The target is Netrin receptor DCC-like, from Amniota.

Target sequence: MNLKREMNRSKYNSYMQVPGPVENLRAVSTSPTSILITWEPPAYANGPVQGYRLYCTEVATGKEQNIEVDGLSYKLEGLKKFTEYTLRFLAYNRYGPGVSSEDLTVRTLSDVPSVMPQNVSLEVVNSK

Starting minibinder sequence: SSEEERRRIIRKLLRQVRRLRRAFGDEASPEALAMLRRQAKVLLKHLYRRLSPEHYRRESRRAYRQIDRARTVQEVLDLLERMVSAFQ

The two are predicted to dock like this:
Amino acid sequence: MNLKREMNRSKYNSYMQVPGPVENLRAVSTSPTSILITWEPPAYANGPVQGYRLYCTEVATGKEQNIEVDGLSYKLEGLKKFTEYTLRFLAYNRYGPGVSSEDLTVRTLSDVPSVMPQNVSLEVVNSK
Amino acid sequence: SSEEERRRIIRKLLRQVRRLRRAFGDEASPEALAMLRRQAKVLLKHLYRRLSPEHYRRESRRAYRQIDRARTVQEVLDLLERMVSAFQ
Repeated sequence: MNLKREMNRSKYNSYMQVPGPVENLRAVSTSPTSILITWEPPAYANGPVQGYRLYCTEVATGKEQNIEVDGLSYKLEGLKKFTEYTLRFLAYNRYGPGVSSEDLTVRTLSDVPSVMPQNVSLEVVNSK
Repeated sequence: SSEEERRRIIRKLLRQVRRLRRAFGDEASPEALAMLRRQAKVLLKHLYRRLSPEHYRRESRRAYRQIDRARTVQEVLDLLERMVSAFQ
């Protein structure tokens, strides 16, 4: 009988088990040394999201750090002034890390308020 | 129990409000305010969908209007905390 082959669980093995990408990732430089980041949970997570991981890369040097975060916002501090950073974000669940977001590049503000803002800090990566 | 699950949800949401308050601190820029309003609405959507599903659409629209009327980061944070706390 074909039902005895149901002990072979192969028909369920191909389902996506890790979260999809976070939604609506946004970032803005709020000071010369900080970036404020917001996001929304992935539309598909296949179970509870256990946390998020942020990757922040200083563009000029390639130096990368990663930070585990929770919630819907995070303030990244201790950054260099007037410096480009690339942000990448993922959720993870019990099965592992999810699909990474697309890169988001933000430049921190300069020290000097008299300089016209480098107003590229808010990039909309999606427009629905 | 259903009441225990309700308390757990409220506690989680209040923790999220505290994280928003820590992240946004004393920011005063228009960009920070806009970001916070968006995040507040996401939290409120979860609040009403979980704790007031019969009135979710009406309650969330009313709440969003109040969030949009708040003029500072601090006002949004205080309003958001009050709205979540009202379910305790």

All structures and binding outcomes here are computed predictions, not measurements.

## Design 1

The starting binder is the first reference. Its Ala32 grazes target Leu36, and its Val42 rests on target Glu40 and Leu72. What follows from changing alanine 32 to glycine and valine 42 to leucine, both in helix 2?

Prediction: The pair is predicted to impair binding severely, leaving no reliable bound structure. Glycine may destabilize the helix, or leucine may fit poorly.

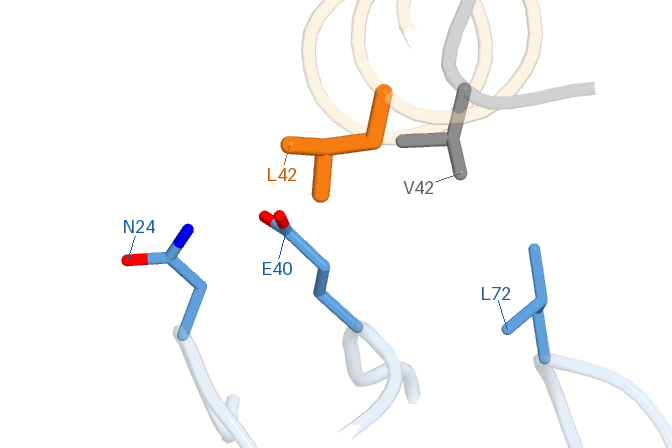
Valine 42 to leucine, with the old side chain gray, the new one orange and target Asn24, Glu40 and Leu72 blue. Throughout, dashed lines are the polar contacts of just the one model drawn; only those that persist from model to model count as bonds in the text.

## Design 2

Binder Phe24 lies against target Leu36 and Thr38. Binder Gln39 touches target Thr38 and hydrogen-bonds to the backbone of Trp39 and Leu72. How do phenylalanine 24 to methionine and glutamine 39 to isoleucine fare?

Prediction: Predicted binding is greatly reduced, and the binder cannot be placed with confidence. Isoleucine cannot make those hydrogen bonds, though losing the aromatic ring may also matter.

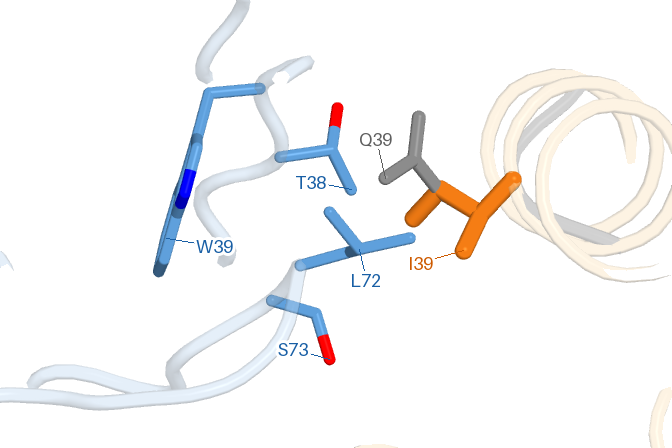
Glutamine 39 to isoleucine, overlaid on the reference pose near target Thr38, Trp39 and Leu72.

## Design 3

Binder Gln16, in helix 1, brushes target Gly71 and Leu72. Glu27, in a binder loop, hydrogen-bonds to target Thr30 and forms a salt bridge with Lys75. What about glutamine 16 to asparagine with glutamate 27 to leucine?

Prediction: This design is predicted to bind better and becomes the reference. Asn16 grazes target Gly71, while Leu27 rests on Thr30 without either polar interaction. These contacts do not explain the gain.

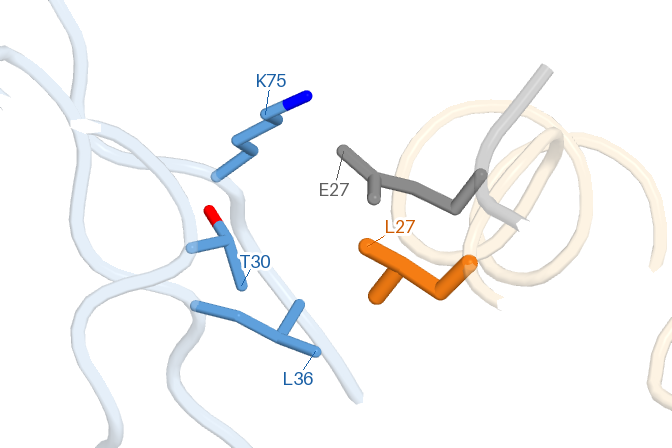
Glutamate 27 to leucine, beside target Thr30, Leu36 and Lys75.

## Design 4

Binder Leu20, in helix 1, just reaches target Ser73, and Leu27 sits on target Thr30. What comes of leucine 20 to phenylalanine and leucine 27 to glutamate?

Prediction: Predicted binding is greatly improved, making this the reference. Phe20 covers target Leu72 and Ser73, and Glu27 regains its hydrogen bond and salt bridge. Binder Arg19 gains a salt bridge with target Asp70 and Ala23 settles against target Ser73 and Tyr74, although Val42 leaves target Leu72. The ring may seat helix 1 better, but its effect cannot be separated from the glutamate's.

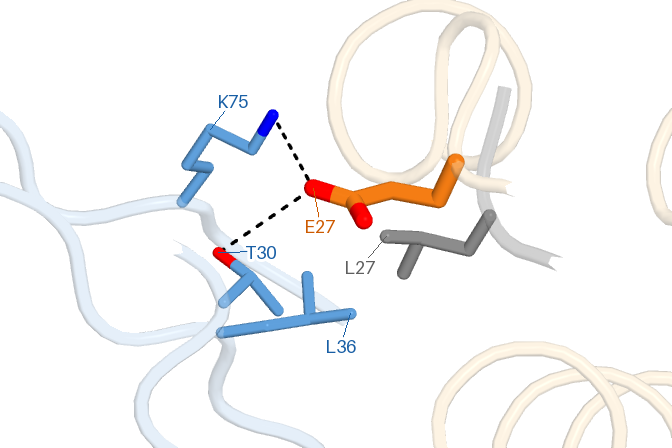
Leucine 27 to glutamate, beside target Thr30, Leu36 and Lys75.

## Design 5

Binder Arg19 pairs with target Asp70 and touches Gly71. Met35, in binder helix 2, lies across target Val28, Leu36 and Thr38. What is the effect of arginine 19 to phenylalanine and methionine 35 to phenylalanine?

Prediction: The replacements are predicted to be very damaging, and no dependable complex emerges. The salt bridge becomes impossible, and a rigid ring may not follow the target's strands as methionine does.

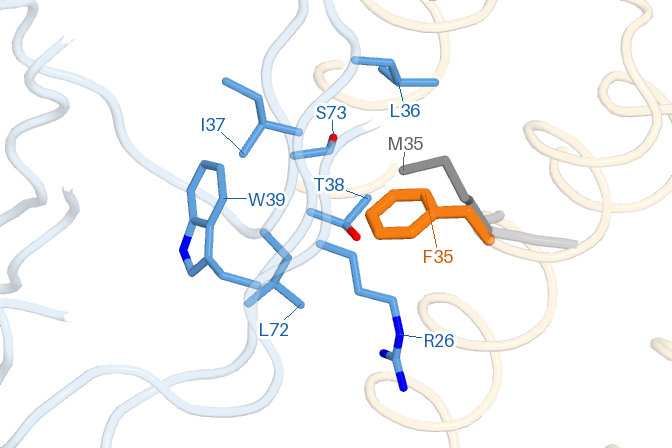
Methionine 35 to phenylalanine, overlaid on the reference pose near target Arg26, Leu36 and Thr38.

## Design 6

Binder Asn16 grazes target Gly71, and Glu31, in helix 2, leans on target Val28. How does the binder respond to asparagine 16 to leucine and glutamate 31 to aspartate?

Prediction: It is predicted to bind worse. Leu16 contacts target Gly71 and Leu72, and Met35 reaches target Arg26, but Asp31 scarcely meets Val28. Aspartate's shorter reach and lower helix preference may outweigh the added packing.

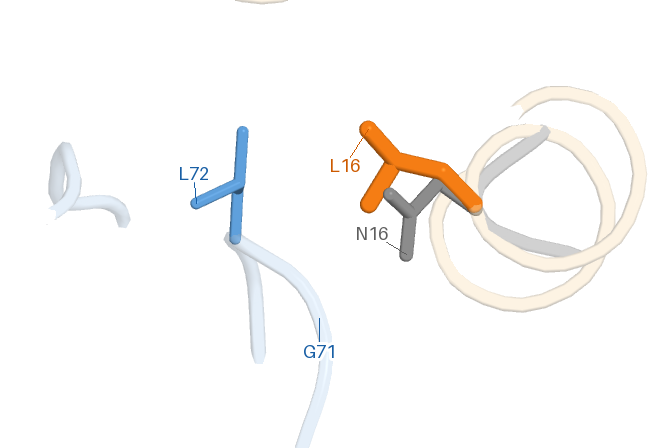
Asparagine 16 to leucine, beside target Gly71 and Leu72.

## Design 7

Binder Phe20 covers target Leu72 and Ser73, while Met35 spans target Val28, Leu36 and Thr38. What happens with phenylalanine 20 to leucine and methionine 35 to tyrosine?

Prediction: Predicted binding is sharply reduced, with no trustworthy placement. Leucine made little contact at position 20 earlier, and tyrosine may be too bulky for methionine's site.

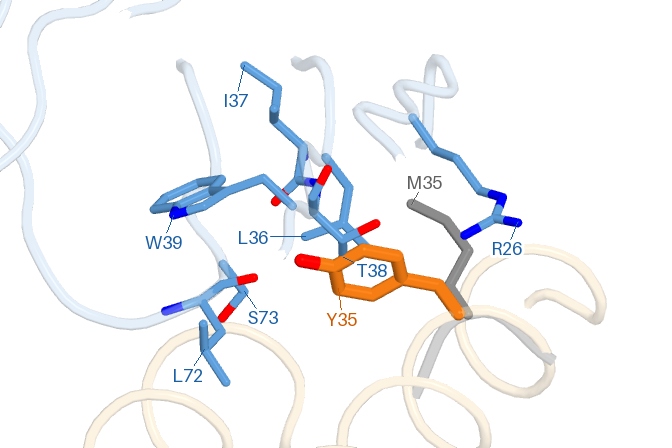
Methionine 35 to tyrosine, overlaid on the reference pose near target Arg26, Leu36 and Thr38.

## Design 8

Binder Ala23 sits against target Ser73 and Tyr74, and Met35 against target Val28, Leu36 and Thr38. What do alanine 23 to valine and methionine 35 to lysine do?

Prediction: They are predicted to weaken binding greatly, leaving the pose uncertain. Branched valine may crowd the strand, or lysine may bring charge onto a largely nonpolar patch.

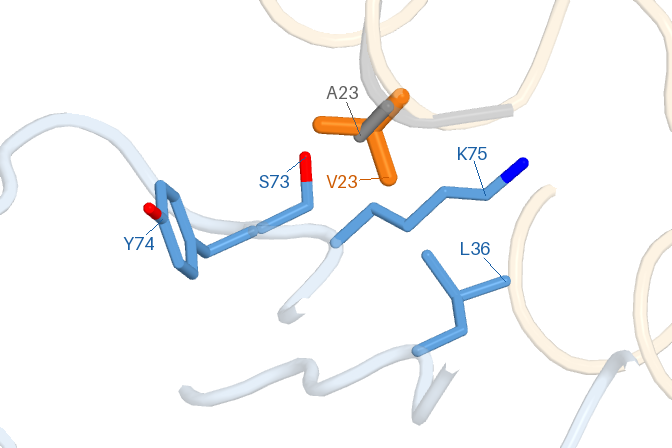
Alanine 23 to valine, overlaid on the reference pose near target Ser73, Tyr74 and Lys75.

## Design 9

Binder Glu27 engages target Thr30 and Lys75, and Gln39 bonds to the target backbone at Trp39 and Leu72. How do glutamate 27 to glutamine and glutamine 39 to lysine compare?

Prediction: The design is predicted to bind far worse and has no reliable pose. Glutamine lacks the charge for a salt bridge, and lysine probably cannot replace an amide that both donates and accepts hydrogen bonds.

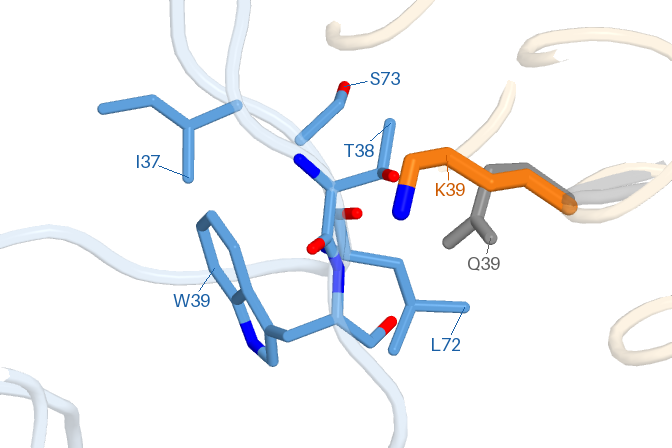
Glutamine 39 to lysine, overlaid on the reference pose near target Thr38, Trp39 and Leu72.

## Design 10

Binder Arg19 forms a salt bridge with target Asp70, while Ala32 brushes target Leu36. What results from arginine 19 to serine and alanine 32 to histidine?

Prediction: Together they are predicted to impair binding heavily, and no convincing complex forms. Serine is short and uncharged, so it likely loses Asp70, while histidine may lack room.

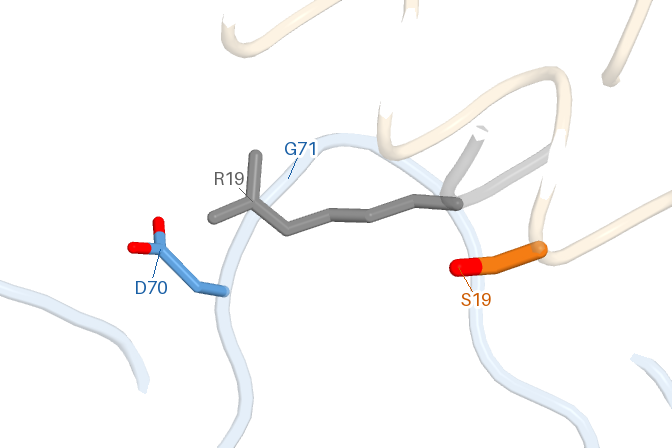
Arginine 19 to serine, overlaid on the reference pose near target Asp70 and Gly71.

## Design 11

Binder Lys12, in helix 1, has no lasting target contact, whereas Arg19 meets target Asp70 and Gly71. What about lysine 12 to glutamate with arginine 19 to lysine?

Prediction: Predicted binding is reduced. Glu12 stays off the target, and Lys19 keeps the salt bridge but loses Gly71. That loss or the charge reversal at position 12 could be responsible.

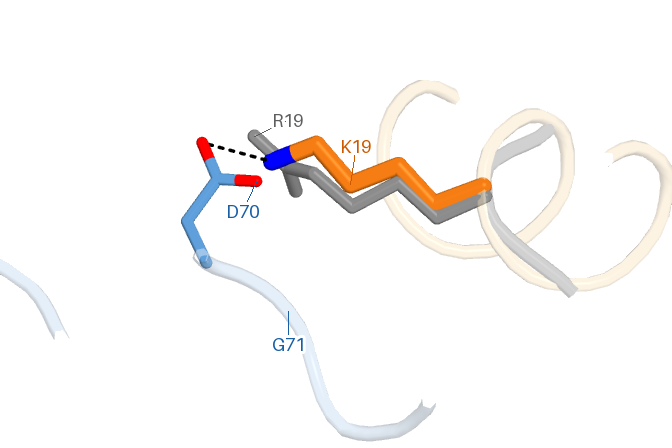
Arginine 19 to lysine, beside target Asp70 and Gly71.

## Design 12

Binder Glu31 touches target Val28, and Val42 touches target Glu40. What follows from glutamate 31 to arginine and valine 42 to leucine?

Prediction: The pair is predicted to be highly damaging. Both contacts persist and binder Met35 gains target Arg26, so the contacts offer no explanation. Leucine 42 also appears in design 1, which makes it suspect without isolating it.

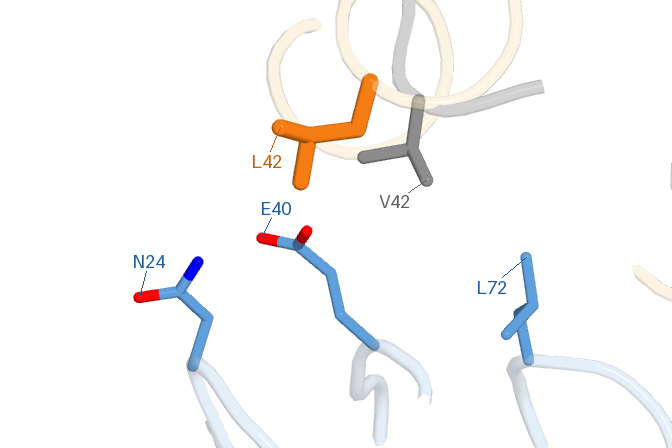
Valine 42 to leucine, beside target Asn24, Glu40 and Leu72.

## Design 13

Binder Met35 rests on target Val28, Leu36 and Thr38, and Gln39 bonds to the target backbone. How do methionine 35 to glutamine and glutamine 39 to tyrosine fare?

Prediction: This design is predicted to bind much worse, with no settled position on the target. Glutamine may be too polar for methionine's patch, and tyrosine too large to reproduce the backbone bonds.

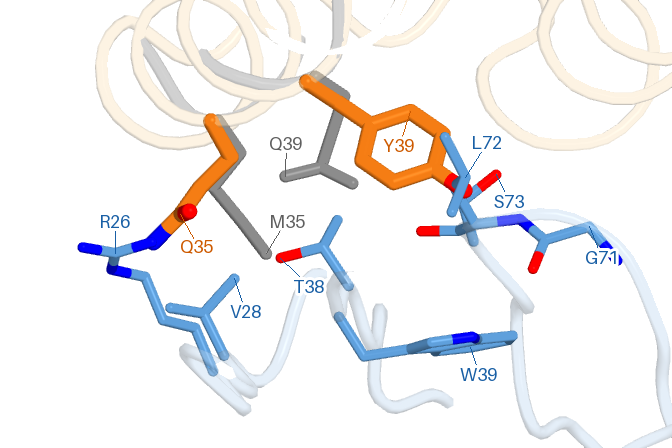
Methionine 35 to glutamine and glutamine 39 to tyrosine, overlaid on the reference pose near target Val28, Thr38, Trp39 and Leu72.

## Design 14

Binder Phe20 lies on target Leu72 and Ser73, and Glu27 engages target Thr30 and Lys75. What comes of phenylalanine 20 to leucine and glutamate 27 to tyrosine?

Prediction: Predicted binding is greatly reduced, and the binder's placement is unresolved. Both residues introduced in design 4 are gone, probably costing ring packing and charge pairing together.

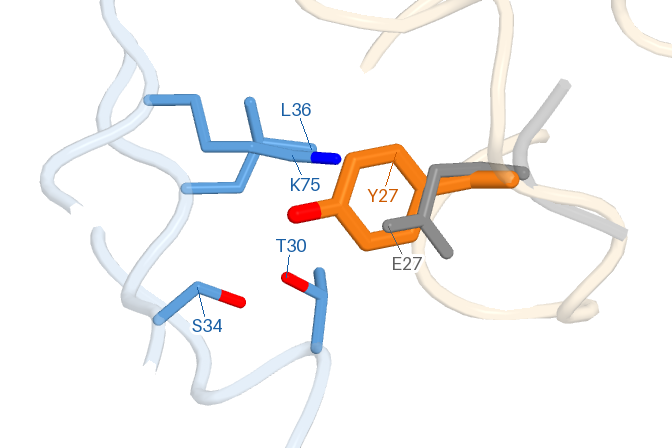
Glutamate 27 to tyrosine, overlaid on the reference pose near target Thr30, Leu36 and Lys75.

## Design 15

Binder Arg19 contacts target Asp70 and Gly71, and Ala23 contacts target Ser73 and Tyr74. What is the effect of arginine 19 to lysine and alanine 23 to aspartate?

Prediction: The pair is predicted to strengthen binding, and this design becomes the reference. Asp23 lies along target Ser73, Tyr74 and Lys75, hydrogen-bonding to Ser73 and the Lys75 backbone. Lys19 touches target Asp70 without a salt bridge and bonds to the Ser73 backbone. Binder Glu27 loses its hydrogen bond to target Thr30, and Glu31 eases off target Val28.

The new bonds along the strand plausibly outweigh these losses. Since Lys19 accompanies reduced predicted binding in design 11, aspartate is the likelier contributor, though neither is tested alone.

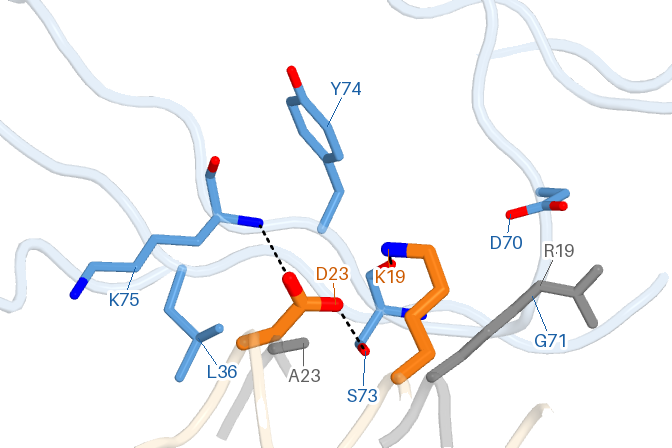
Alanine 23 to aspartate and arginine 19 to lysine, beside target Asp70, Ser73, Tyr74 and Lys75.

## Design 16

Neither binder Asp26, in the loop, nor Val84, in helix 4, steadily touches the target. What do aspartate 26 to glycine and valine 84 to isoleucine do?

Prediction: Predicted binding is essentially unchanged, and the reference stays. The new residues also remain off the target, which probably explains the result.

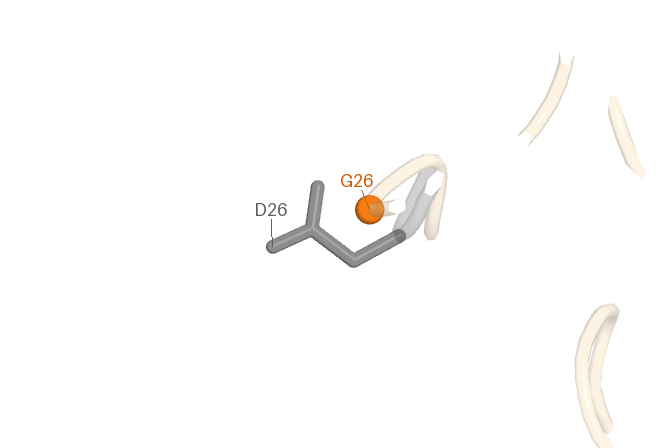
Aspartate 26 to glycine, with no target residue close enough to draw.

## Design 17

Binder Glu31 now only grazes target Val28, while Gln39 still touches target Thr38 and bonds to the Trp39 and Leu72 backbone. What about glutamate 31 to arginine with glutamine 39 to asparagine?

Prediction: The replacements are predicted to weaken binding severely, giving no dependable pose. Asparagine keeps the amide but may fall short of the backbone. Arginine 31, shared with design 12, may also contribute.

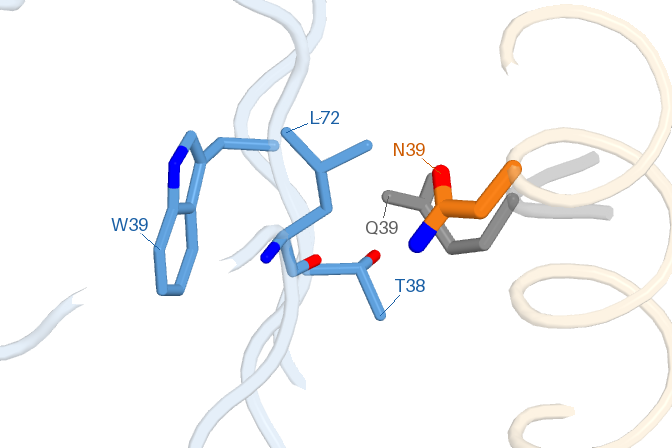
Glutamine 39 to asparagine, overlaid on the reference pose near target Thr38, Trp39 and Leu72.

## Design 18

Binder Glu4, in helix 1, and Gln66, in helix 3, lack persistent target contacts. What happens with glutamate 4 to alanine and glutamine 66 to arginine?

Prediction: The pair is predicted to be tolerated, with about the same binding, and is not carried forward. Neither new residue engages the target, the likely reason for so little change.

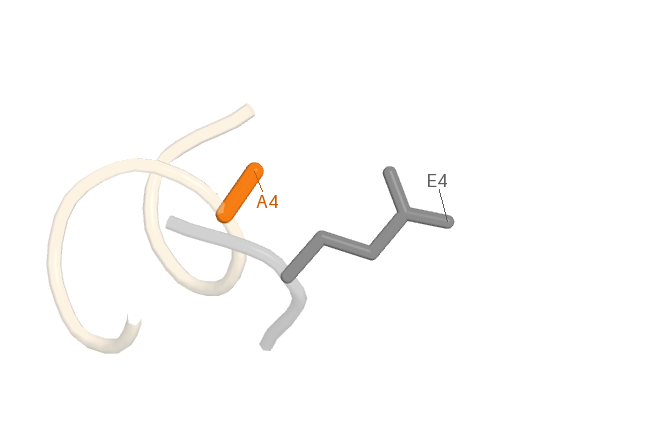
Glutamate 4 to alanine, with no target residue near enough to show.

## Design 19

Binder Asn16 brushes target Gly71, and Met35 spans target Arg26, Val28, Leu36 and Thr38. What results from asparagine 16 to glutamate and methionine 35 to arginine?

Prediction: The design is predicted to bind far worse. Glu16 contacts target Gly71 but sits near negatively charged Asp70. Arg35 loses target Leu36 while keeping its other neighbors. Binder Arg38 leaves target Arg26 for a salt bridge with Glu40, apparently too little to offset the repulsion and lost nonpolar packing.

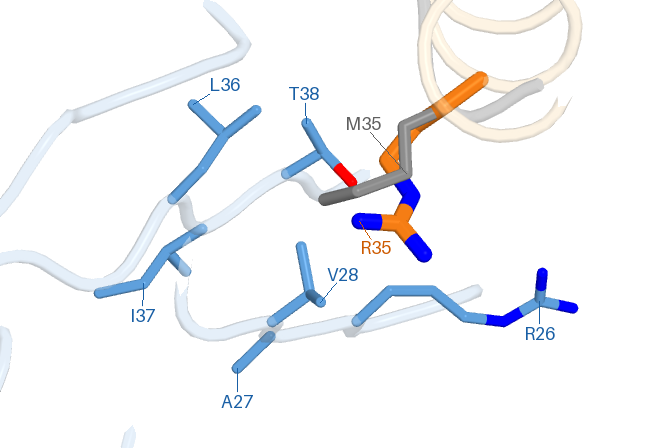
Methionine 35 to arginine, beside target Arg26, Val28, Leu36 and Thr38.

## What the predictions favor

Design 15 is the best overall and is predicted to bind far better than the start. It carries glutamine 16 to asparagine, arginine 19 to lysine, leucine 20 to phenylalanine and alanine 23 to aspartate.

Final sequence: SSEEERRRIIRKLLRNVRKFRRDFGDEASPEALAMLRRQAKVLLKHLYRRLSPEHYRRESRRAYRQIDRARTVQEVLDLLERMVSAFQ

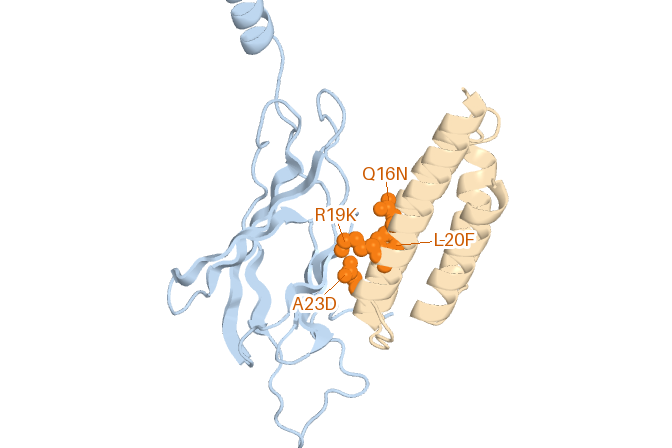
The final complex, with the target pale blue, the binder pale orange and side chains that differ from the start as orange spheres.

Because replacements come in pairs, preferences at single positions are inferences. On binder helix 1, the predictions favor a positive side chain at 19 beside target Asp70, an aromatic ring at 20 over target Leu72 and Ser73, and a short hydrogen-bond acceptor at 23 for target Ser73 and the Lys75 backbone. They also favor keeping Phe24 against target Leu36 and Thr38. The best design has glutamate at loop position 27 beside target Thr30, although leucine there also appears in an improved design.

On binder helix 2, they favor flexible, nonpolar Met35 across the target's strands, the amide of Gln39 reaching the target backbone at Trp39 and Leu72, and compact Val42 beside target Glu40. Every design that alters one of these three is predicted to bind far worse. The predictions argue against aromatic, polar or charged replacements at 35, any loss of glutamine at 39, leucine at 42, uncharged residues at 19 and, more tentatively, arginine at 31 or a negative charge at 16.